The target is pyridoxamine 5-phosphate oxidase from Actinomycetes.

Target sequence: MARWEDFVGAERELAKEVQTIFEAHTHKAIGTLRADGSPRVSGVECEFGHGELTFGMMPGSQKARDLQRDPRMEIHSATVDTDGSEPASWPGDAKISGRVTELTTPEERAPYSSDPSAAHHIFRVDIECVVRIKLDGDPLHLLVRTWRPGRPIEDVFAD

Starting minibinder sequence: GVDPEELLERFDSPNLRRLFRRILEHVKDMHDEVIIEFAQATLALERAKQEGTETEEFADAYWRVSNMLDDFEIPIDVADFLR

Every structure and binding change described here is a computational prediction, not an experimental observation.

What does Asp60Leu + Glu73Thr do to the starting binder? It ranks worse, so the start remains the working design. Position 60, on helix 4, only grazes target His27 either way, while loop residue 73 trades packing against target Gln62 for a hydrogen bond. Binder Arg64 loses its salt bridge to target Glu45, which may explain the setback.

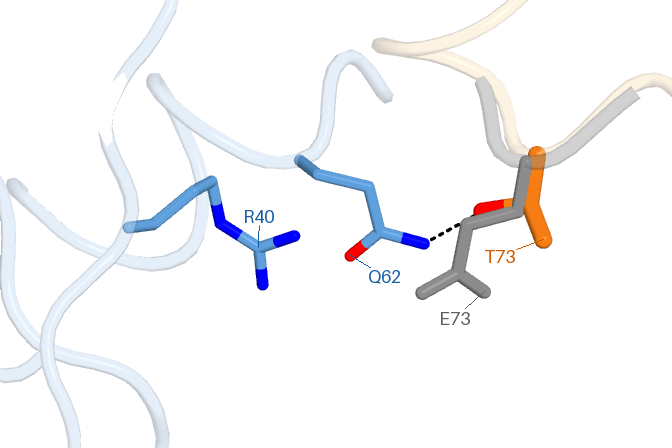
Glu73Thr near target Arg40 and Gln62, with the old side chain gray, the new one orange and target residues blue. Each close-up shows one of several predicted models, with close polar atoms joined by dashes; a bond that most other predictions lack is treated as absent in the text.

How does Asp71Glu + Phe72Trp, on helix 4, fare? It is predicted to bind far more weakly and is dropped. Asp71 had hydrogen-bonded to the backbone of target Gln62 and Lys63 and paired with the lysine's charge, while Phe72 lay against target Met58, Gly60 and Ser61. The variant cannot be placed reliably, perhaps because this close fit leaves little room for larger side chains.

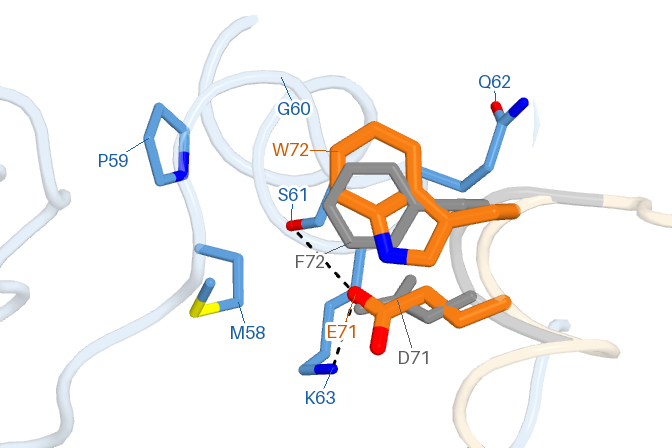
Asp71Glu + Phe72Trp beside the target stretch from Met58 to Lys63.

What comes of Glu37Met + Phe72Leu? The pair ranks better and becomes the working design. On helix 3, Met37 keeps the contact with target Met58, and a nonpolar side chain plausibly suits that neighbour better than a charge. Leu72 still meets target Met58 and Gly60, though no longer Ser61. Binder Glu33 gains packing with target His120, Phe38 with target Met58, and Asp60 gains a hydrogen bond to target Thr26, while binder Asn67 loses one to target Gly43. Neither change can be credited alone.

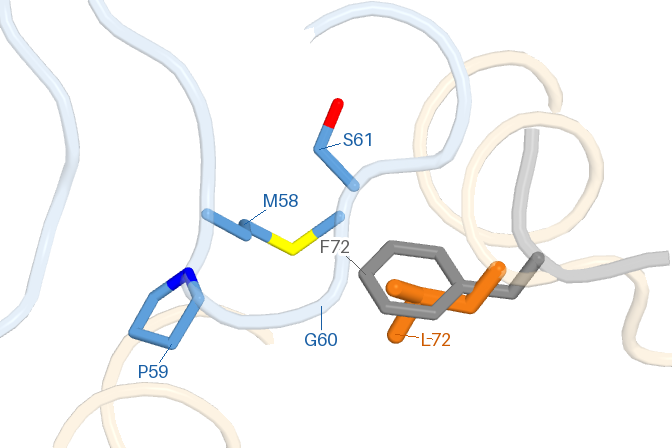
Phe72Leu with target Met58, Pro59, Gly60 and Ser61.

Where does Phe38Tyr + Glu56Phe land? It underperforms badly in silico and is set aside. Tyr38, on helix 3, rests against target Met58 as phenylalanine did. On helix 4, Phe56 loses a faint touch with target His25, and binder Arg64 picks up target His27. These small shifts do not explain so large a drop.

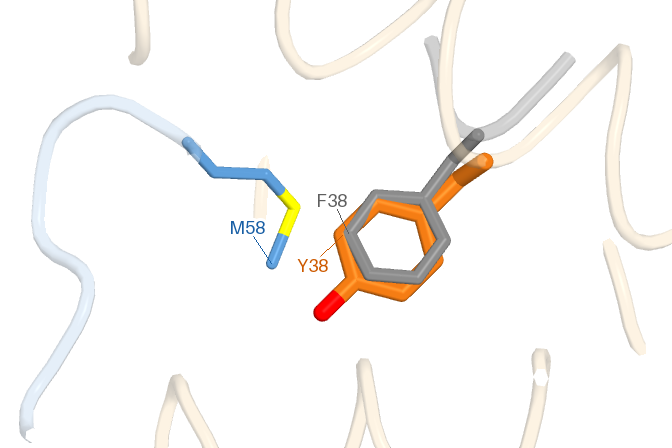
Phe38Tyr next to target Met58.

What about His31Glu + Asp60Asn? This round ranks about the same, and the working design stands. Loop residue 31 lies against target Pro59 and Ala119 with either side chain. Asn60 keeps the hydrogen bond to target Thr26, although it and binder Trp63 lose contacts with target His27. Hydrogen bonding may therefore matter more than charge at position 60.

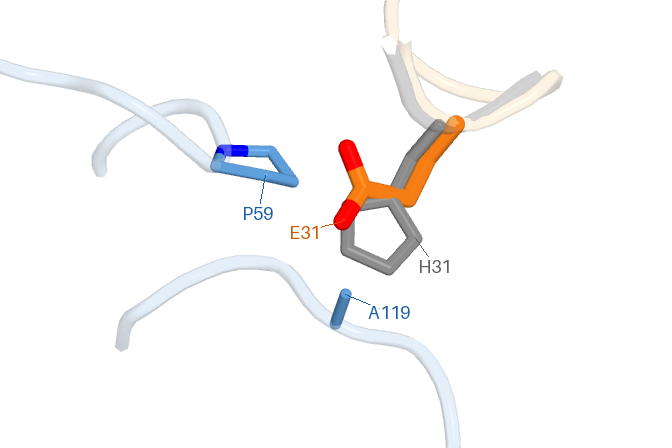
His31Glu with target Pro59 and Ala119.

How does the design respond to Glu33Arg + Leu72Met? The pair is expected to hurt and is not kept. Glu33, on helix 3, hydrogen-bonds to the backbone of target Ala119 and His120. Arginine still bonds to the histidine's side chain but loses those backbone bonds, probably because it cannot accept them as a carboxylate can. Met72 keeps leucine's partners, so suspicion falls mainly on position 33.

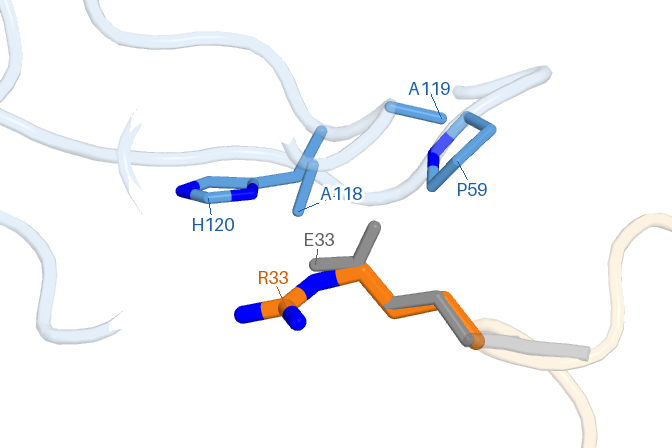
Glu33Arg among target Pro59, Ala118, Ala119 and His120.

What follows from Glu56Gly + Arg64Ile, both on helix 4? Predicted binding is much weaker, so neither is retained. Ile64 leans on target Thr26 and His27 but cannot replace arginine's salt bridge to target Glu45, and binder Asp60 loses its bond to Thr26. Gly56 gives up a marginal contact with target His25 and may also loosen the helix.

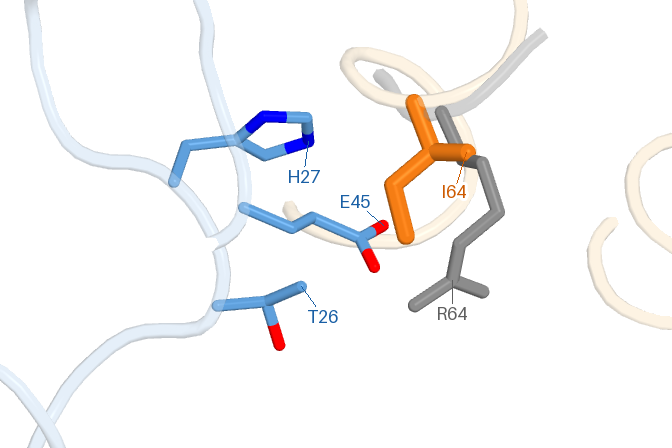
Arg64Ile with target Thr26, His27 and Glu45.

And Arg64Asn + Met68Ile, on the same helix? This ranks far worse and is discarded. Asn64 hydrogen-bonds to target His27 in place of the Glu45 salt bridge, while Ile68 stays against target Met58. New contacts with target Gly43 appear, but binder Asp60 loses its hydrogen bonds and Phe38 leaves target Met58. Both replacements of Arg64 point to the value of its charge pair, though neither is tested alone.

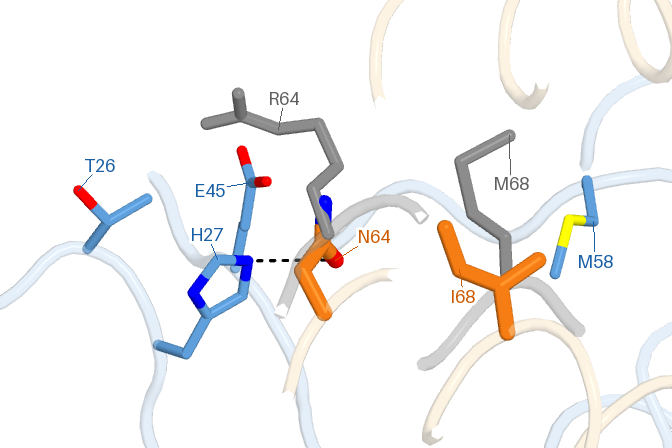
Arg64Asn + Met68Ile near target Thr26, His27, Glu45 and Met58.

What is the effect of Phe38Met + Trp63Leu? The variant is predicted to bind more tightly and takes over as the working design. Leu63, on helix 4, sits against target His27 as the bulkier tryptophan did, while Met38 only brushes target Met58, where phenylalanine made fuller contact. No new interaction accounts for the gain.

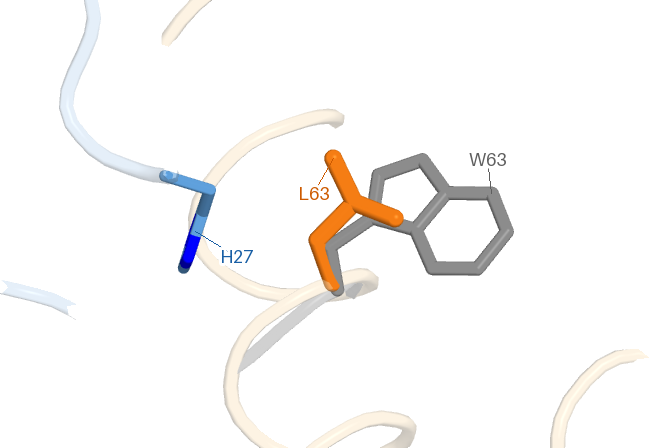
Trp63Leu beside target His27.

How does Leu63Val + Asp71Leu compare? It ranks far worse and is rejected. Leu63 had rested on target His27, and Asp71 had held target Ser61, Gln62 and Lys63 through hydrogen bonds and a salt bridge. No dependable bound arrangement emerges for the variant. Leucine's side chain cannot make those polar interactions, a likely cause, although the shorter Val63 may contribute.

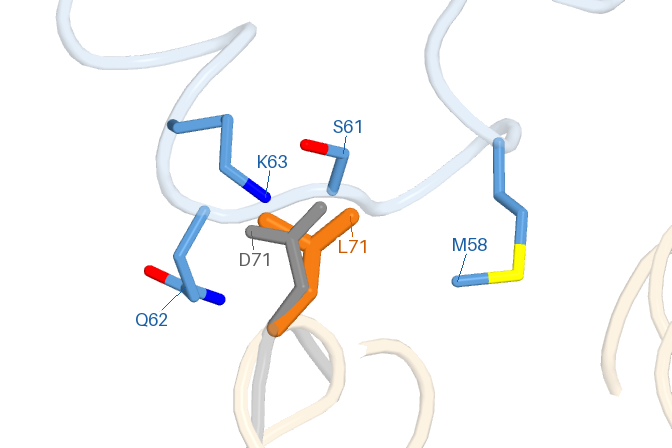
Asp71Leu, overlaid on the earlier design's pose, with target Met58, Ser61, Gln62 and Lys63.

What do the loop changes Asp29Gly + Glu73Asp bring? Predicted binding is essentially unchanged, and they are not adopted. Position 29 has no lasting contact with the target in either form, and Asp73 meets target Gln62 as glutamate did. A new backbone hydrogen bond from binder Asp70 to that glutamine brings no evident benefit.

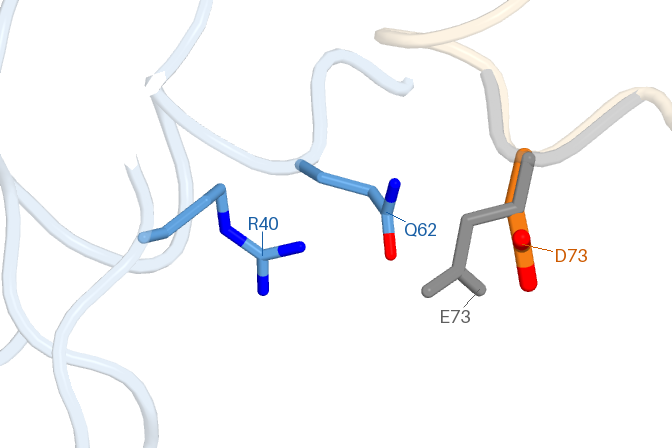
Glu73Asp near target Arg40 and Gln62.

What happens with Met38Phe + Phe81Tyr? It ranks about level, leaving the working design in place. Phe38 restores packing against target Met58, loop residue 81 still makes no stable target contact, and binder Glu73 gains a salt bridge to target Arg40. Since restoring phenylalanine seems to cost little, the earlier gain from Phe38Met + Trp63Leu probably owes more to Leu63.

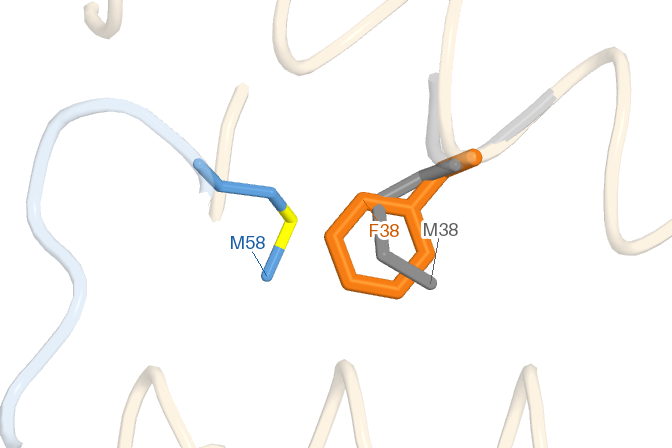
Met38Phe next to target Met58.

How does Met37Val + Glu73Tyr turn out? It is expected to hurt considerably and is left behind. Val37 scarcely reaches target Met58, Tyr73 remains against target Gln62, and binder Asn67 loses a hydrogen bond to target His27. Valine's short reach and poor fit to helices could both matter, as could the lost charge at position 73.

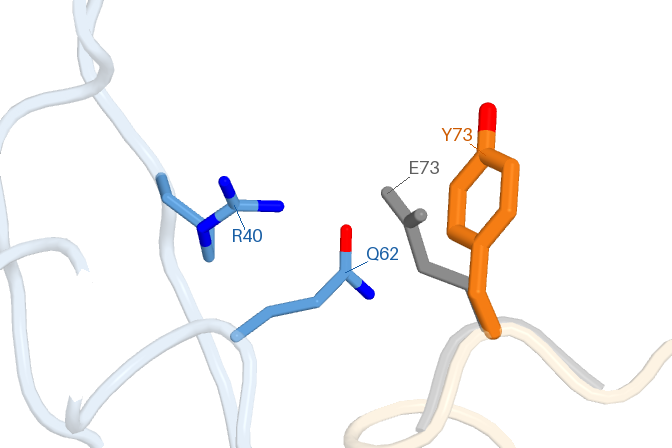
Glu73Tyr with target Arg40 and Gln62.

Where does Met37Trp + Leu72Glu rank? It underperforms the working design in silico and goes no further. Trp37 spreads across target Met57, Met58 and His120, and nearby binder residues gain packing too. Glu72, however, loses target Gly60, and binder Asn67 again loses its bond to target His27. A charge against the target's nonpolar Met58 may cost more than the added packing returns.

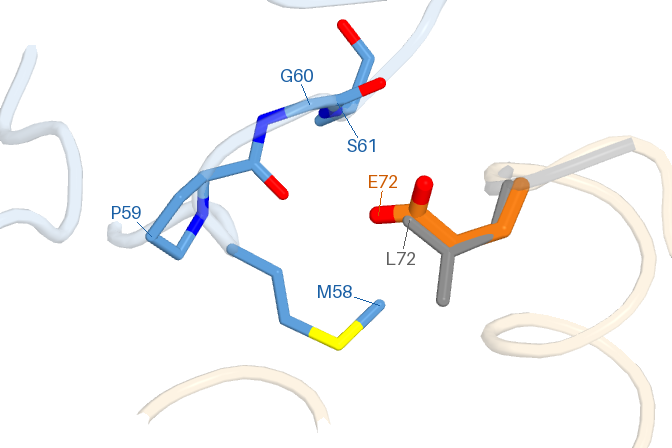
Leu72Glu beside target Met58, Pro59, Gly60 and Ser61.

What results from Glu33Gln + Asp60His? The pair is predicted to bind much more weakly and is not carried forward. Gln33 preserves the hydrogen bonds to target Ala119 and His120 but loses packing against Pro59 and Ala119. His60 merely skims target Thr26 and His27, where aspartate made hydrogen bonds. Given that asparagine was tolerated there, losing the Thr26 bond is a plausible cause, alongside the missing charge at position 33.

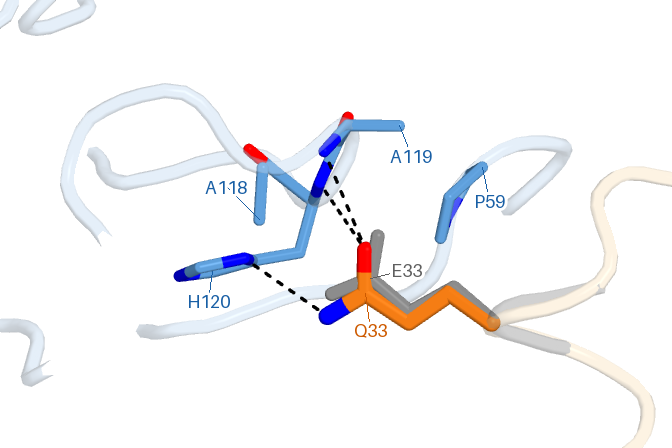
Glu33Gln among target Pro59, Ala118, Ala119 and His120.

How does Glu33Ala + Glu73Ile perform? It ranks far worse, so the working design is retained. Glu33 had engaged target Pro59, Ala119 and His120, and Glu73 had touched target Gln62, but the variant has no trustworthy placement. Alanine's inability to form side-chain hydrogen bonds is a likely reason, though Ile73 may share the blame.

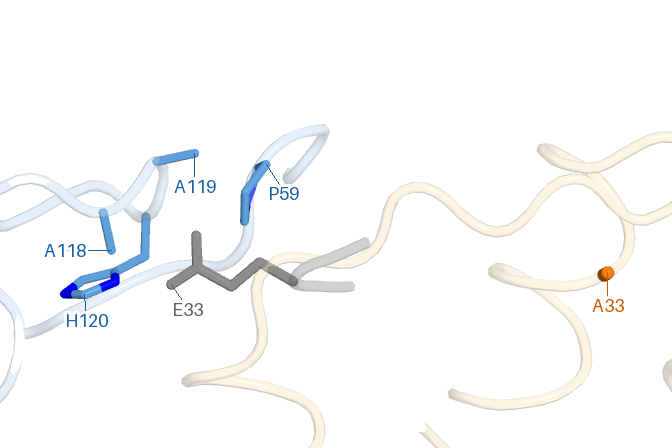
Glu33Ala, overlaid on the earlier design's pose, with target Pro59, Ala118, Ala119 and His120.

The best design overall carries Glu37Met + Phe38Met + Trp63Leu + Phe72Leu. It ranks far better than the start, and its interface is predicted with confidence.

Final sequence: GVDPEELLERFDSPNLRRLFRRILEHVKDMHDEVIIMMAQATLALERAKQEGTETEEFADAYLRVSNMLDDLEIPIDVADFLR

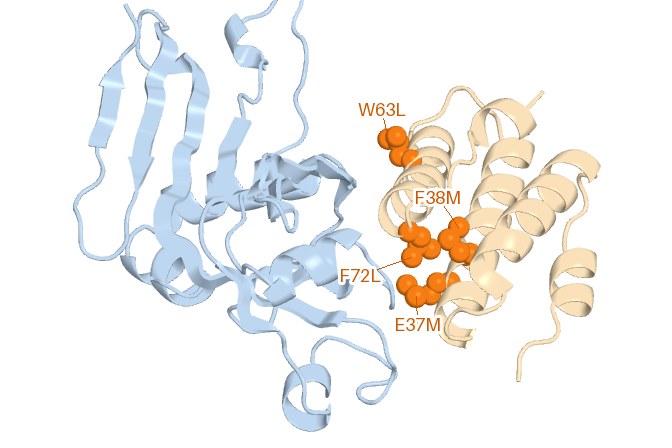
The final complex, with the target pale blue, the binder pale orange and side chains that differ from the start as orange spheres.

Against this target, the predictions favor polar anchors around a moderately sized nonpolar patch, although paired changes make each assignment an inference. The binder's anchors are Asp71 for target Ser61 to Lys63, Glu33 for target Ala119 and His120, Arg64 for target Glu45, and a small hydrogen-bonding residue, Asp or Asn, at position 60 for target Thr26. Binder Met37, Met68 and Leu72 cover target Met58, while Leu63 and Asn67 meet target His27. Binder positions 29, 31 and 81 appear tolerant, 38 accepts Met or Phe, and 73 accepts either acidic residue.

The predictions argue against removing or reversing the charges at 33, 64 and 71, enlarging 71 and 72 together, shortening 37 to valine, or placing a charge at 72. Extra bulk and additional contacts do not by themselves bring tighter predicted binding.